User: The target is the HTH lysR-type domain-containing protein from Actinomycetes.
Target sequence: MDVTLLSAFVRVSEIGSISEAAPVLGYSQPGLSQRIQSLERRLGCRLFERGPQGVQLTDTGAAVLPYARILLTVADELAATARRPVG
Starting nanobody, numbered straight along the chain: QVQLVESGGGLVQAGGSLRLSCAASGLTSDTLYTGWFRQAPGKEREFVAAIFRVGITTYADSVKGRFTISRDNSKNTQYLQMNSLKPEDTAVYYCAANQRDRSRGGGSTLYWGQGTQVTVSS

Structure prediction before any mutation:
Amino acid sequence: MDVTLLSAFVRVSEIGSISEAAPVLGYSQPGLSQRIQSLERRLGCRLFERGPQGVQLTDTGAAVLPYARILLTVADELAATARRPVG
Amino acid sequence: QVQLVESGGGLVQAGGSLRLSCAASGLTSDTLYTGWFRQAPGKEREFVAAIFRVGITTYADSVKGRFTISRDNSKNTQYLQMNSLKPEDTAVYYCAANQRDRSRGGGSTLYWGQGTQVTVSS
Repeated sequence: MDVTLLSAFVRVSEIGSISEAAPVLGYSQPGLSQRIQSLERRLGCRLFERGPQGVQLTDTGAAVLPYARILLTVADELAATARRPVG
Repeated sequence: QVQLVESGGGLVQAGGSLRLSCAASGLTSDTLYTGWFRQAPGKEREFVAAIFRVGITTYADSVKGRFTISRDNSKNTQYLQMNSLKPEDTAVYYCAANQRDRSRGGGSTLYWGQGTQVTVSS
């Protein structure tokens, strides 16, 4: 599971719009959309659907979101730990 | 049957605090997490906080340091302590529980409460 895909998922869920999230994350709109689709293929589910104000989480997306956040937190702690000073 | 009942919402001034409660019935030992989502007028439902079976918690960035989720397993109740409230926190807050459903292929079901209104005025 690529943590950049999880990061994209979490940020899109926070912003509610792929077009608005893409520049924040440093991607083009098609590039961010492809990352979301790649994650959906890996999980075998739809995480977003078209909402009245942009995209919104599916029930499955809402259920998965807390796991994605914990995985990102642990990945960040792992990376920080790996950067410890070497004497 | 899983039932989630929120309470504790209301009107509060900016800078104030509220404590939301979610009383649950029908949850099993296969409950994976419980938590909170919210939906402001004109916005999509967004994640707020969750507490996992083993006690690990996670929060949306917009509420970290201000909100605290906790639970009392003896009462089947979880709590959301909301401090330093801002007008931007105004929303309907929904309790949620993710429970594993072993009877139909081993997936899980996300259950929702009916919501409680929180209004933060200046």
Every structure, contact and effect on binding discussed here comes from a structure prediction model, not from a laboratory test. Round 1 makes two substitutions in the nanobody, Tyr59 to His in CDR2 and Leu110 to Lys in CDR3. Is the pair likely to be harmful to binding?

Expert: In the parent, the backbone of Tyr59 hydrogen-bonds to the target's Arg69, while the Leu110 side chain rests on the target's Ala62 and Ala63. Yes, the pair is likely harmful, and by a large margin. The model can't place the variant with confidence, so its new contacts can't be read. One inference is that a charged lysine is a poor replacement for leucine against two small, nonpolar alanines. The substitutions came together, so the blame can't be divided. Only a predicted improvement replaces the parent, so the starting design stays.

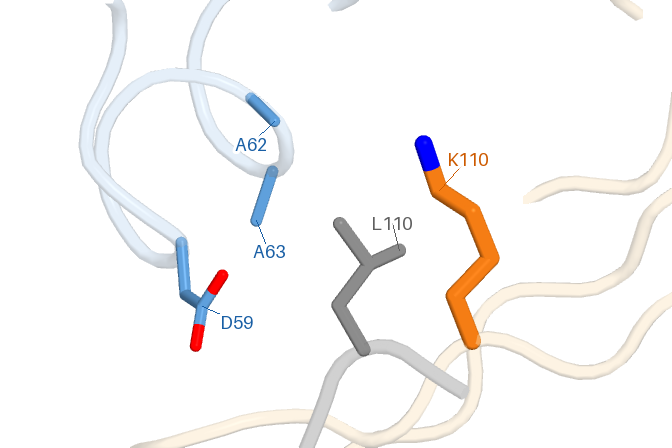
Leu110 to Lys, with the old side chain gray, the new one orange, and the target's Asp59, Ala62 and Ala63 blue. Here and below, any dashes link polar atoms that lie close in one sampled model; the text follows the consensus of the predictions, so the two can differ.

User: Round 2: evaluate the effect of Tyr33 to Glu, in CDR1, with Asn98 to Leu, in CDR3, on the affinity of the nanobody for the target.

Expert: Tyr33 is a busy residue. Its side chain hydrogen-bonds to the backbone of the target's Ala62 and Ala63 and packs against Ala63, Pro66 and Tyr67. Asn98 only grazes Tyr67. Affinity is predicted to decrease, and the parent is kept. No reliable pose comes out for the variant. Glutamate puts a negative charge where an aromatic ring had met a largely nonpolar surface, which may be the problem, though Leu98 is not cleared.

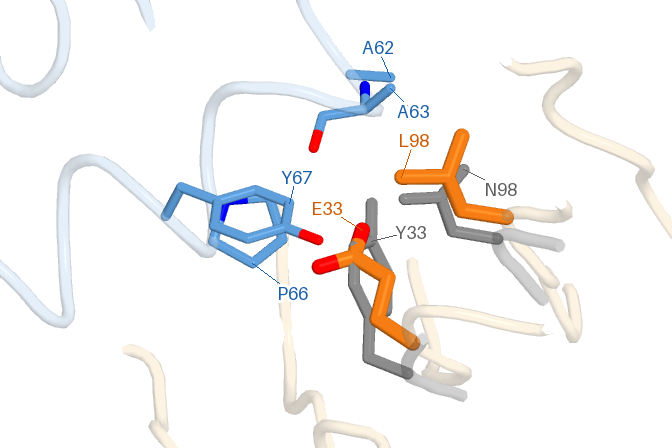
Tyr33 to Glu and Asn98 to Leu, beside the target's Ala62, Ala63, Pro66 and Tyr67.

User: Round 3 goes back to Asn98, this time to Phe, and adds Val54 to Ser in CDR2. What is the expected affinity change?

Expert: Val54 has no steady contact with the target, and Asn98 has only its slight touch on Tyr67. An increase is expected. Ser54 still makes no steady contact, whereas Phe98 now packs against the target's Ala63 and Tyr67. The larger aromatic side chain plausibly accounts for the gain, but no variant tests it alone. Ser54 and Phe98 both carry forward into the new parent.

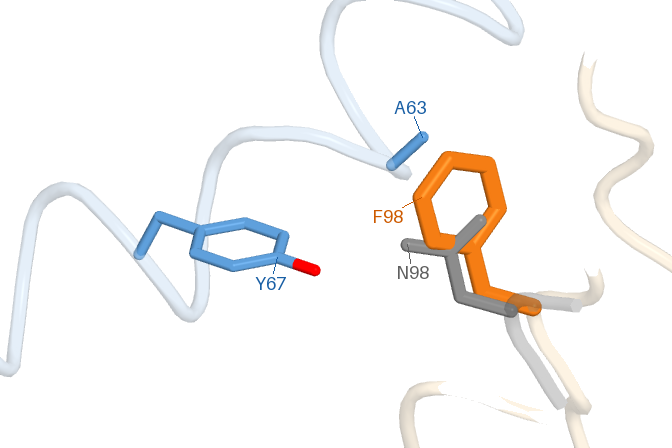
Asn98 to Phe, beside the target's Ala63 and Tyr67.

User: Round 4 stays in CDR2, with Phe52 to Tyr and Tyr59 to Asp. Is that likely to be harmful to binding?

Expert: Phe52 packs against the target's Pro66, Tyr67 and Ile70, and Tyr59 still offers its backbone hydrogen bond to Arg69. Yes, likely harmful, with a large predicted loss, so the parent stands. The variant's pose is too uncertain to show what replaced those contacts. Tyrosine keeps the ring but adds a polar hydroxyl, which may not suit this greasy contact. Asp59 could equally be at fault.

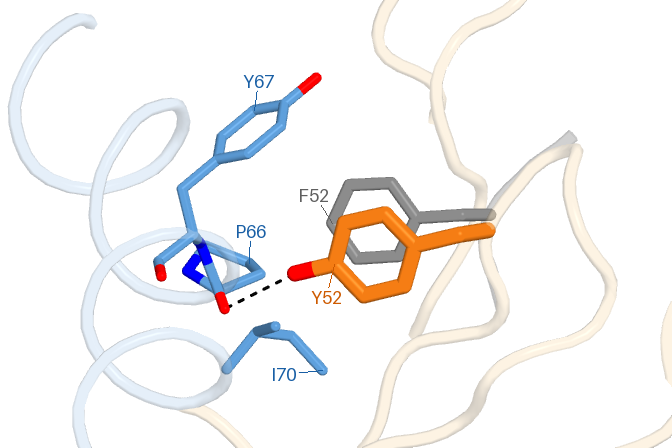
Phe52 to Tyr, beside the target's Pro66, Tyr67 and Ile70.

User: Round 5: evaluate the effect of Tyr33 to Trp with Ala50 to Leu on affinity.

Expert: Tyr33 has the hydrogen bonds and packing described in round 2. Ala50, in CDR2, sits against the target's Pro66. Affinity is predicted to decrease greatly, and neither substitution is kept. Again there is no trustworthy pose. Both new side chains are bigger than the old ones, so crowding is a reasonable guess, but the pair doesn't show which one causes it.

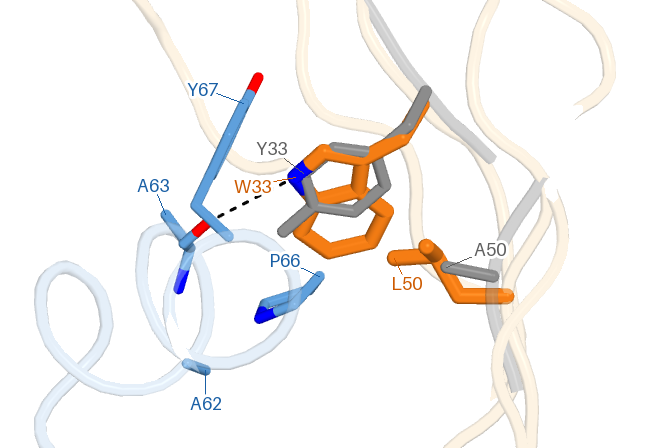
Tyr33 to Trp and Ala50 to Leu, beside the target's Ala62, Ala63, Pro66 and Tyr67.

User: In round 6, Tyr33 becomes Arg and Phe52 becomes Ser. What is the expected affinity change?

Expert: These two aromatic residues share the target's Pro66 and Tyr67; Tyr33 also reaches Ala62 and Ala63, and Phe52 reaches Ile70. A large decrease is expected, and the parent is unchanged. The model doesn't settle on a pose. The likely reason is that two aromatic rings are lost at once, one to a charged side chain and the other to a small polar one.

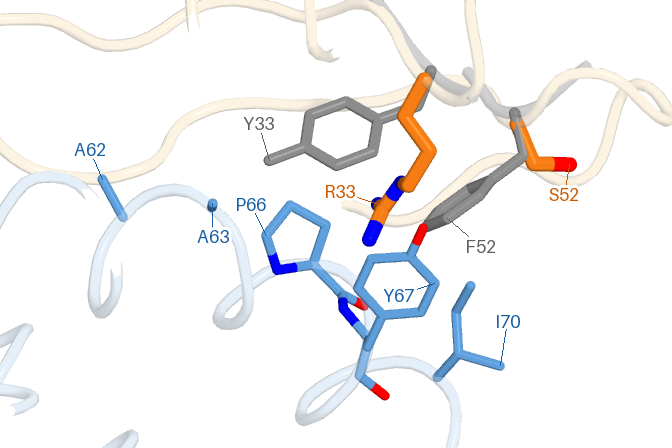
Tyr33 to Arg and Phe52 to Ser, laid onto the parent's pose beside the target's Ala62, Ala63, Pro66, Tyr67 and Ile70.

User: Round 7 pairs Ile56 to Ala with Tyr59 to Phe, both in CDR2. Is it likely to be harmful to binding?

Expert: Ile56 packs against the target's Ile70, and Tyr59 contributes its backbone hydrogen bond to Arg69. No, likely neutral: the prediction is about level with the parent, which stays in place. Ala56 no longer holds a steady contact, while Phe59 keeps the bond to Arg69. That bond comes from the backbone, so losing the tyrosine hydroxyl need not disturb it.

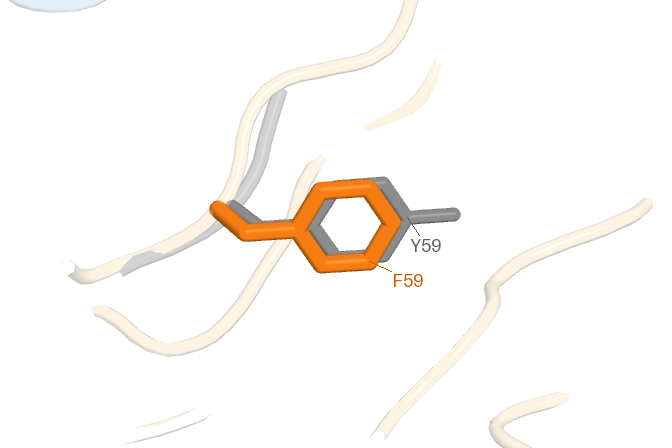
Tyr59 to Phe, with no target residue close enough to be drawn.

User: Round 8: evaluate the effect on affinity of Tyr33 to Phe together with Gly105 to Pro in CDR3.

Expert: Tyr33 would give up the hydroxyl behind its hydrogen bonds to Ala62 and Ala63. Gly105 has no steady contact to lose. Affinity is predicted to increase. Phe33 still packs against Ala63, Pro66 and Tyr67, and contacts appear elsewhere: Glu44 with the target's Val55, Leu110 with Asp59, and a hydrogen bond from Trp112 to Asp59. These may make up for the lost bonds, though which substitution brings them is unclear. Phe33 and Pro105 join the parent.

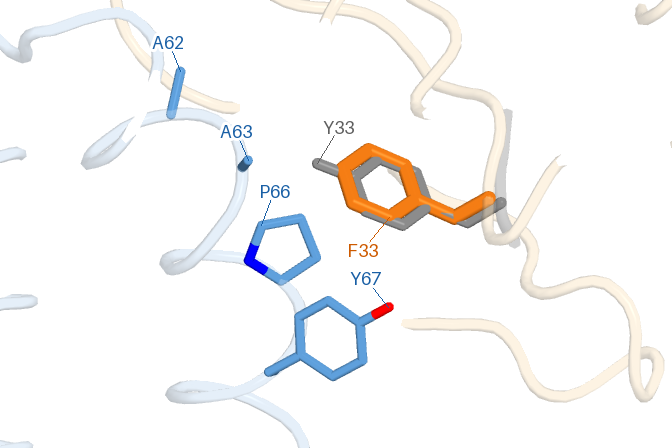
Tyr33 to Phe, beside the target's Ala62, Ala63, Pro66 and Tyr67.

User: Round 9 tries Phe33 to Asn and Thr58 to Leu. What is the expected affinity change?

Expert: Phe33 packs against Ala63, Pro66 and Tyr67, and Thr58, in CDR2, against Pro66 and Ile70. A large decrease is expected, so Phe33 and Thr58 remain. The variant has no dependable pose. Asparagine is polar and has no ring, a likely handicap on this surface; the part played by Leu58 can't be separated out.

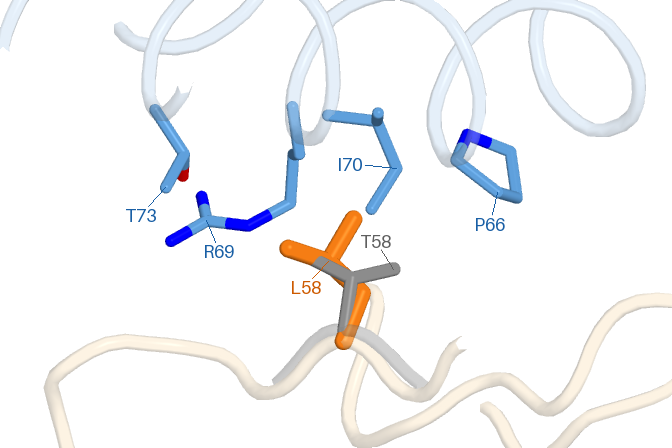
Thr58 to Leu, laid onto the parent's pose beside the target's Pro66, Arg69, Ile70 and Thr73.

User: Round 10 combines Leu32 to Phe, in CDR1, with Phe52 to Tyr. Is it likely to be harmful to binding?

Expert: Leu32 makes only marginal contact with the target's Tyr67, while Phe52 is well packed on Pro66, Tyr67 and Ile70. Yes, likely harmful, and strongly so; the parent holds. Its pose can't be trusted either. Tyr52 also featured in the large loss of round 4, which fits the idea that a polar hydroxyl is unwelcome there, but it had a partner both times.

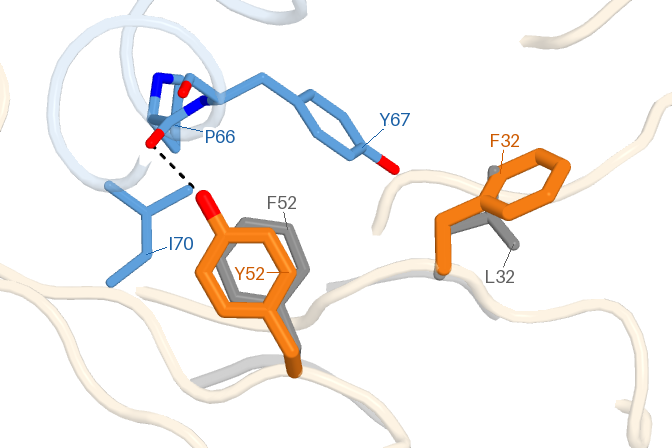
Phe52 to Tyr and Leu32 to Phe, beside the target's Pro66, Tyr67 and Ile70.

User: Round 11: evaluate the effect of Leu32 to Met with Phe33 to Trp on affinity.

Expert: Leu32 has its marginal touch on Tyr67, and Phe33 packs against Ala63, Pro66 and Tyr67 without a hydrogen bond. Affinity is predicted to increase. Met32 touches Tyr67 as lightly as leucine did. Trp33 keeps all three packing partners, and its side chain gains a hydrogen bond to the backbone of Ala63. A large aromatic residue that can also hydrogen-bond seems to suit this spot, though Met32 may contribute. Both enter the parent.

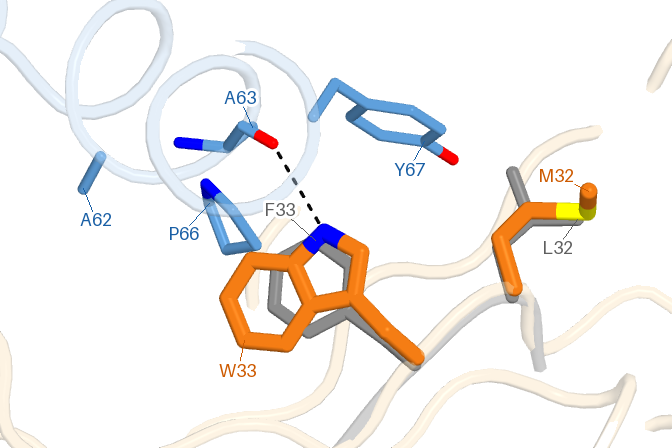
Phe33 to Trp and Leu32 to Met, beside the target's Ala62, Ala63, Pro66 and Tyr67.

User: In round 12, Tyr59 becomes Phe and Leu110 becomes Thr. What is the expected affinity change?

Expert: Tyr59 supplies the backbone hydrogen bond to Arg69, and Leu110 now packs against the target's Asp59 and Ala62. A decrease is expected, and the parent stays. Phe59 retains its bond. Thr110 swaps the packing for a side-chain hydrogen bond to the backbone of Asp59. Since Phe59 was part of a neutral pair in round 7, the lost nonpolar packing at 110 is the likelier cause, but not a proven one.

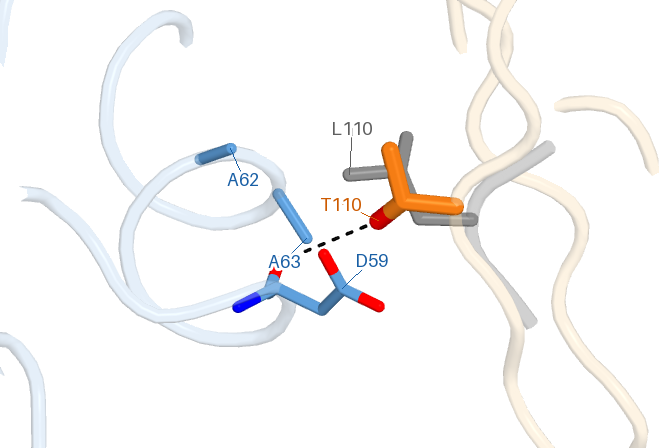
Leu110 to Thr, beside the target's Asp59, Ala62 and Ala63.

User: Round 13 is Trp33 to Asp with Thr57 to Ser. Is it likely to be harmful to binding?

Expert: Trp33 has its hydrogen bond to Ala63 and its packing on Ala63, Pro66 and Tyr67. Thr57, in CDR2, barely meets Ile70. Yes, likely harmful, with a large predicted drop; nothing carries forward. No firm pose emerges. Aspartate is small and charged, so it can't replace the broad aromatic contact, which probably matters more than the mild change at 57.

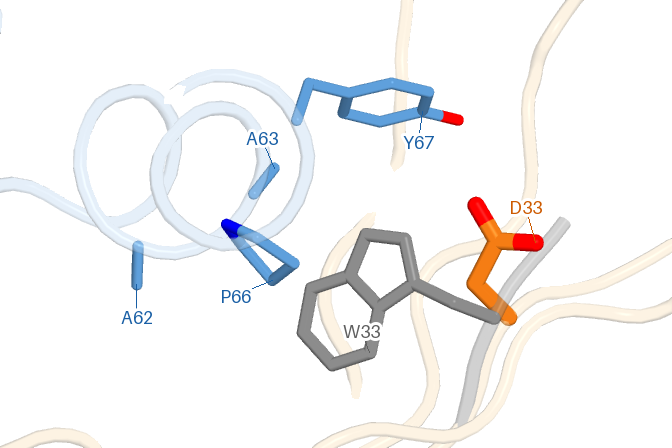
Trp33 to Asp, laid onto the parent's pose beside the target's Ala62, Ala63, Pro66 and Tyr67.

User: Round 14: evaluate the effect on affinity of Trp33 to Tyr and Leu110 to Val.

Expert: Trp33 is as just described, and Leu110 packs against Asp59 and Ala62. Affinity is predicted to decrease greatly, leaving the parent as it was. Here the contacts are readable: Tyr33 packs on the same three residues and hydrogen-bonds to the backbone of both Ala62 and Ala63, while Val110 touches only Ala63. The shorter valine may reach too little of the surface, yet the contacts don't fully explain so large a loss.

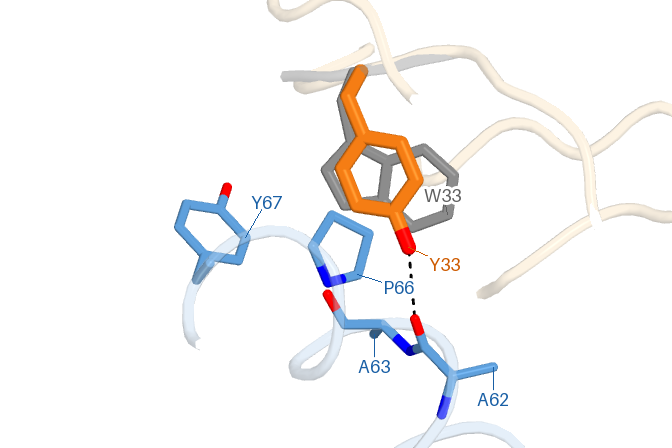
Trp33 to Tyr, beside the target's Ala62, Ala63, Pro66 and Tyr67.

User: Round 15 takes Met32 to Tyr and Leu110 to Trp. What is the expected affinity change?

Expert: Met32 only skims Tyr67; Leu110 holds its packing on Asp59 and Ala62. A large decrease is expected, and the parent survives. The new contacts are lost in an uncertain pose. Tryptophan is much bulkier than leucine and may not fit, although Tyr32 is a second suspect.

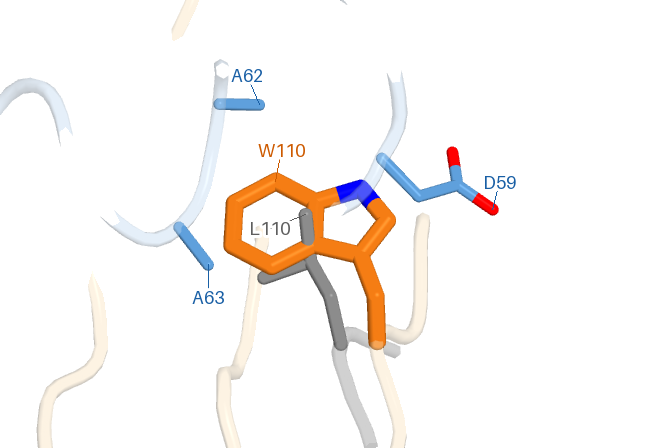
Leu110 to Trp, beside the target's Asp59, Ala62 and Ala63.

User: Round 16 changes Tyr59 to Lys and Leu110 to His. Is it likely to be harmful to binding?

Expert: The parent has the backbone bond from Tyr59 to Arg69 and Leu110 against Asp59 and Ala62. Yes, likely harmful, by a large margin, so the parent remains. Surprisingly, Lys59 keeps the bond, and His110 packs against Asp59, Ala62 and Ala63. The contacts therefore don't explain the loss. A positive lysine near the positive Arg69 is one possible reason.

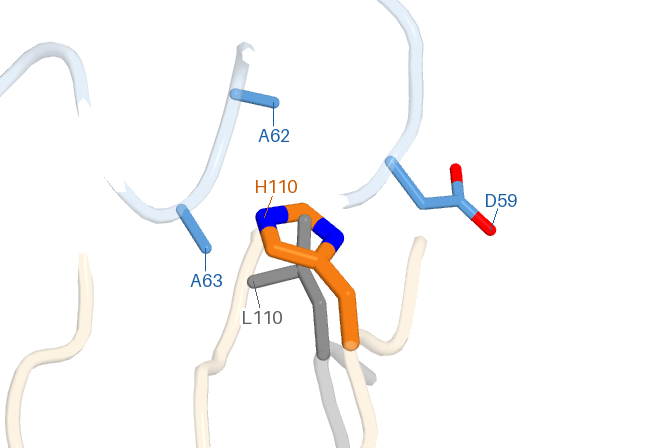
Leu110 to His, beside the target's Asp59, Ala62 and Ala63.

User: Round 17: evaluate the effect of Ile56 to His with Phe98 to Tyr on affinity.

Expert: Ile56 packs against Ile70, and Phe98 against Ala63 and Tyr67. Affinity is predicted to decrease, and the parent is retained. His56 has no steady contact, while Tyr98 keeps both of its partners. Ala56 lost the same contact in round 7 at no clear cost, so that loss alone is a weak explanation. The added polarity at either position may matter.

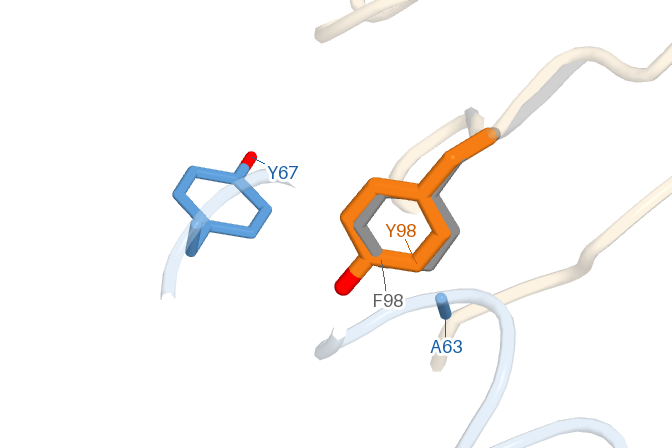
Phe98 to Tyr, beside the target's Ala63 and Tyr67.

User: Round 18 tests Trp33 to Leu and Thr58 to Phe. What is the expected affinity change?

Expert: Trp33 has its usual bond and packing, and Thr58 now packs against Pro66, Arg69 and Ile70. A large decrease is expected, and the parent stays. The variant's pose is not reliable. Leucine is nonpolar but has no aromatic ring and can't hydrogen-bond through its side chain, a likely weakness; the bulkier Phe58 may also hurt.

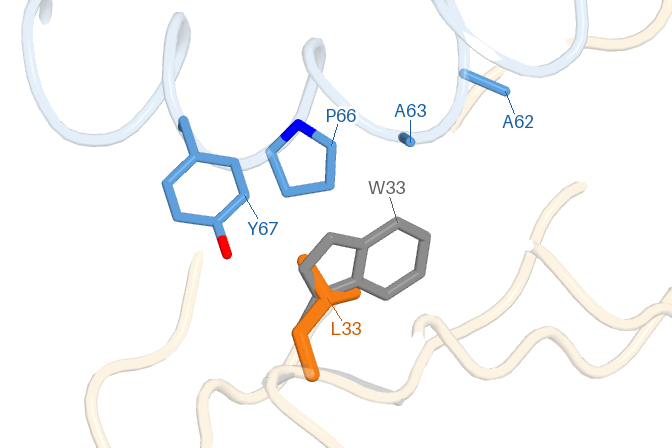
Trp33 to Leu, laid onto the parent's pose beside the target's Ala62, Ala63, Pro66 and Tyr67.

User: Which design comes out on top, and how does it differ from the start?

Expert: The round 11 design leads. It carries Leu32 to Met, Tyr33 to Trp, Val54 to Ser, Asn98 to Phe and Gly105 to Pro, and is predicted to bind far more strongly than the start.
Final sequence: QVQLVESGGGLVQAGGSLRLSCAASGLTSDTMWTGWFRQAPGKEREFVAAIFRSGITTYADSVKGRFTISRDNSKNTQYLQMNSLKPEDTAVYYCAAFQRDRSRPGGSTLYWGQGTQVTVSS

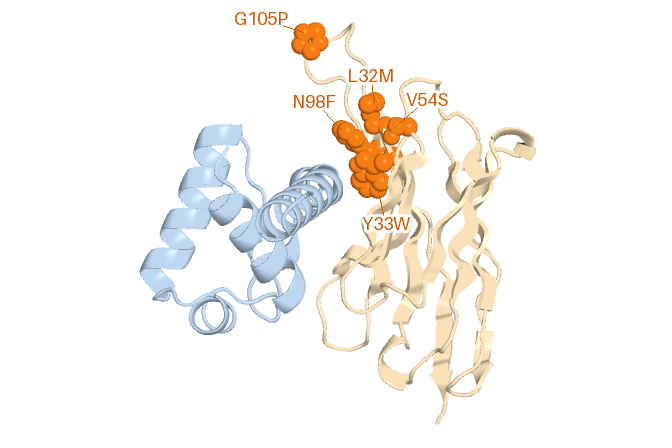
The whole final complex, target pale blue and nanobody pale orange, with the side chains that differ from the start as orange spheres.

User: What does this target want from a binder?

Expert: The predictions favor a mostly nonpolar, aromatic face against the target's Ala62, Ala63, Pro66, Tyr67 and Ile70. Position 33 is central: Tyr, Phe and Trp all appear in leading designs, whereas Glu, Arg, Asn, Asp and Leu appear only in losing pairs. Trp also failed once beside Leu50, so small Ala50 is worth keeping. Phe is favored at 52, where Tyr and Ser both lost, and at 98, where it arrived with a gain.

Position 110 favors Leu. Lys, Thr, Val, Trp and His all fell short, always with a partner, which argues against both polar and badly sized replacements. Thr58 is best left alone, since Leu and Phe each came with large losses. At 59 the backbone bond to Arg69 survives several side chains, but only Phe avoided a large loss; His, Asp and Lys did not. Position 56 looks more forgiving, at least of Ala.

Phe37, Phe47, Asp61 and Trp112 were never varied. Their modelled contacts, including the salt bridge from Asp61 to Arg69, are a reason to keep them, not proof that they are needed. Above all, the predictions advise against putting charge or extra polarity into the aromatic patch, and against adding bulk where a small residue already fits.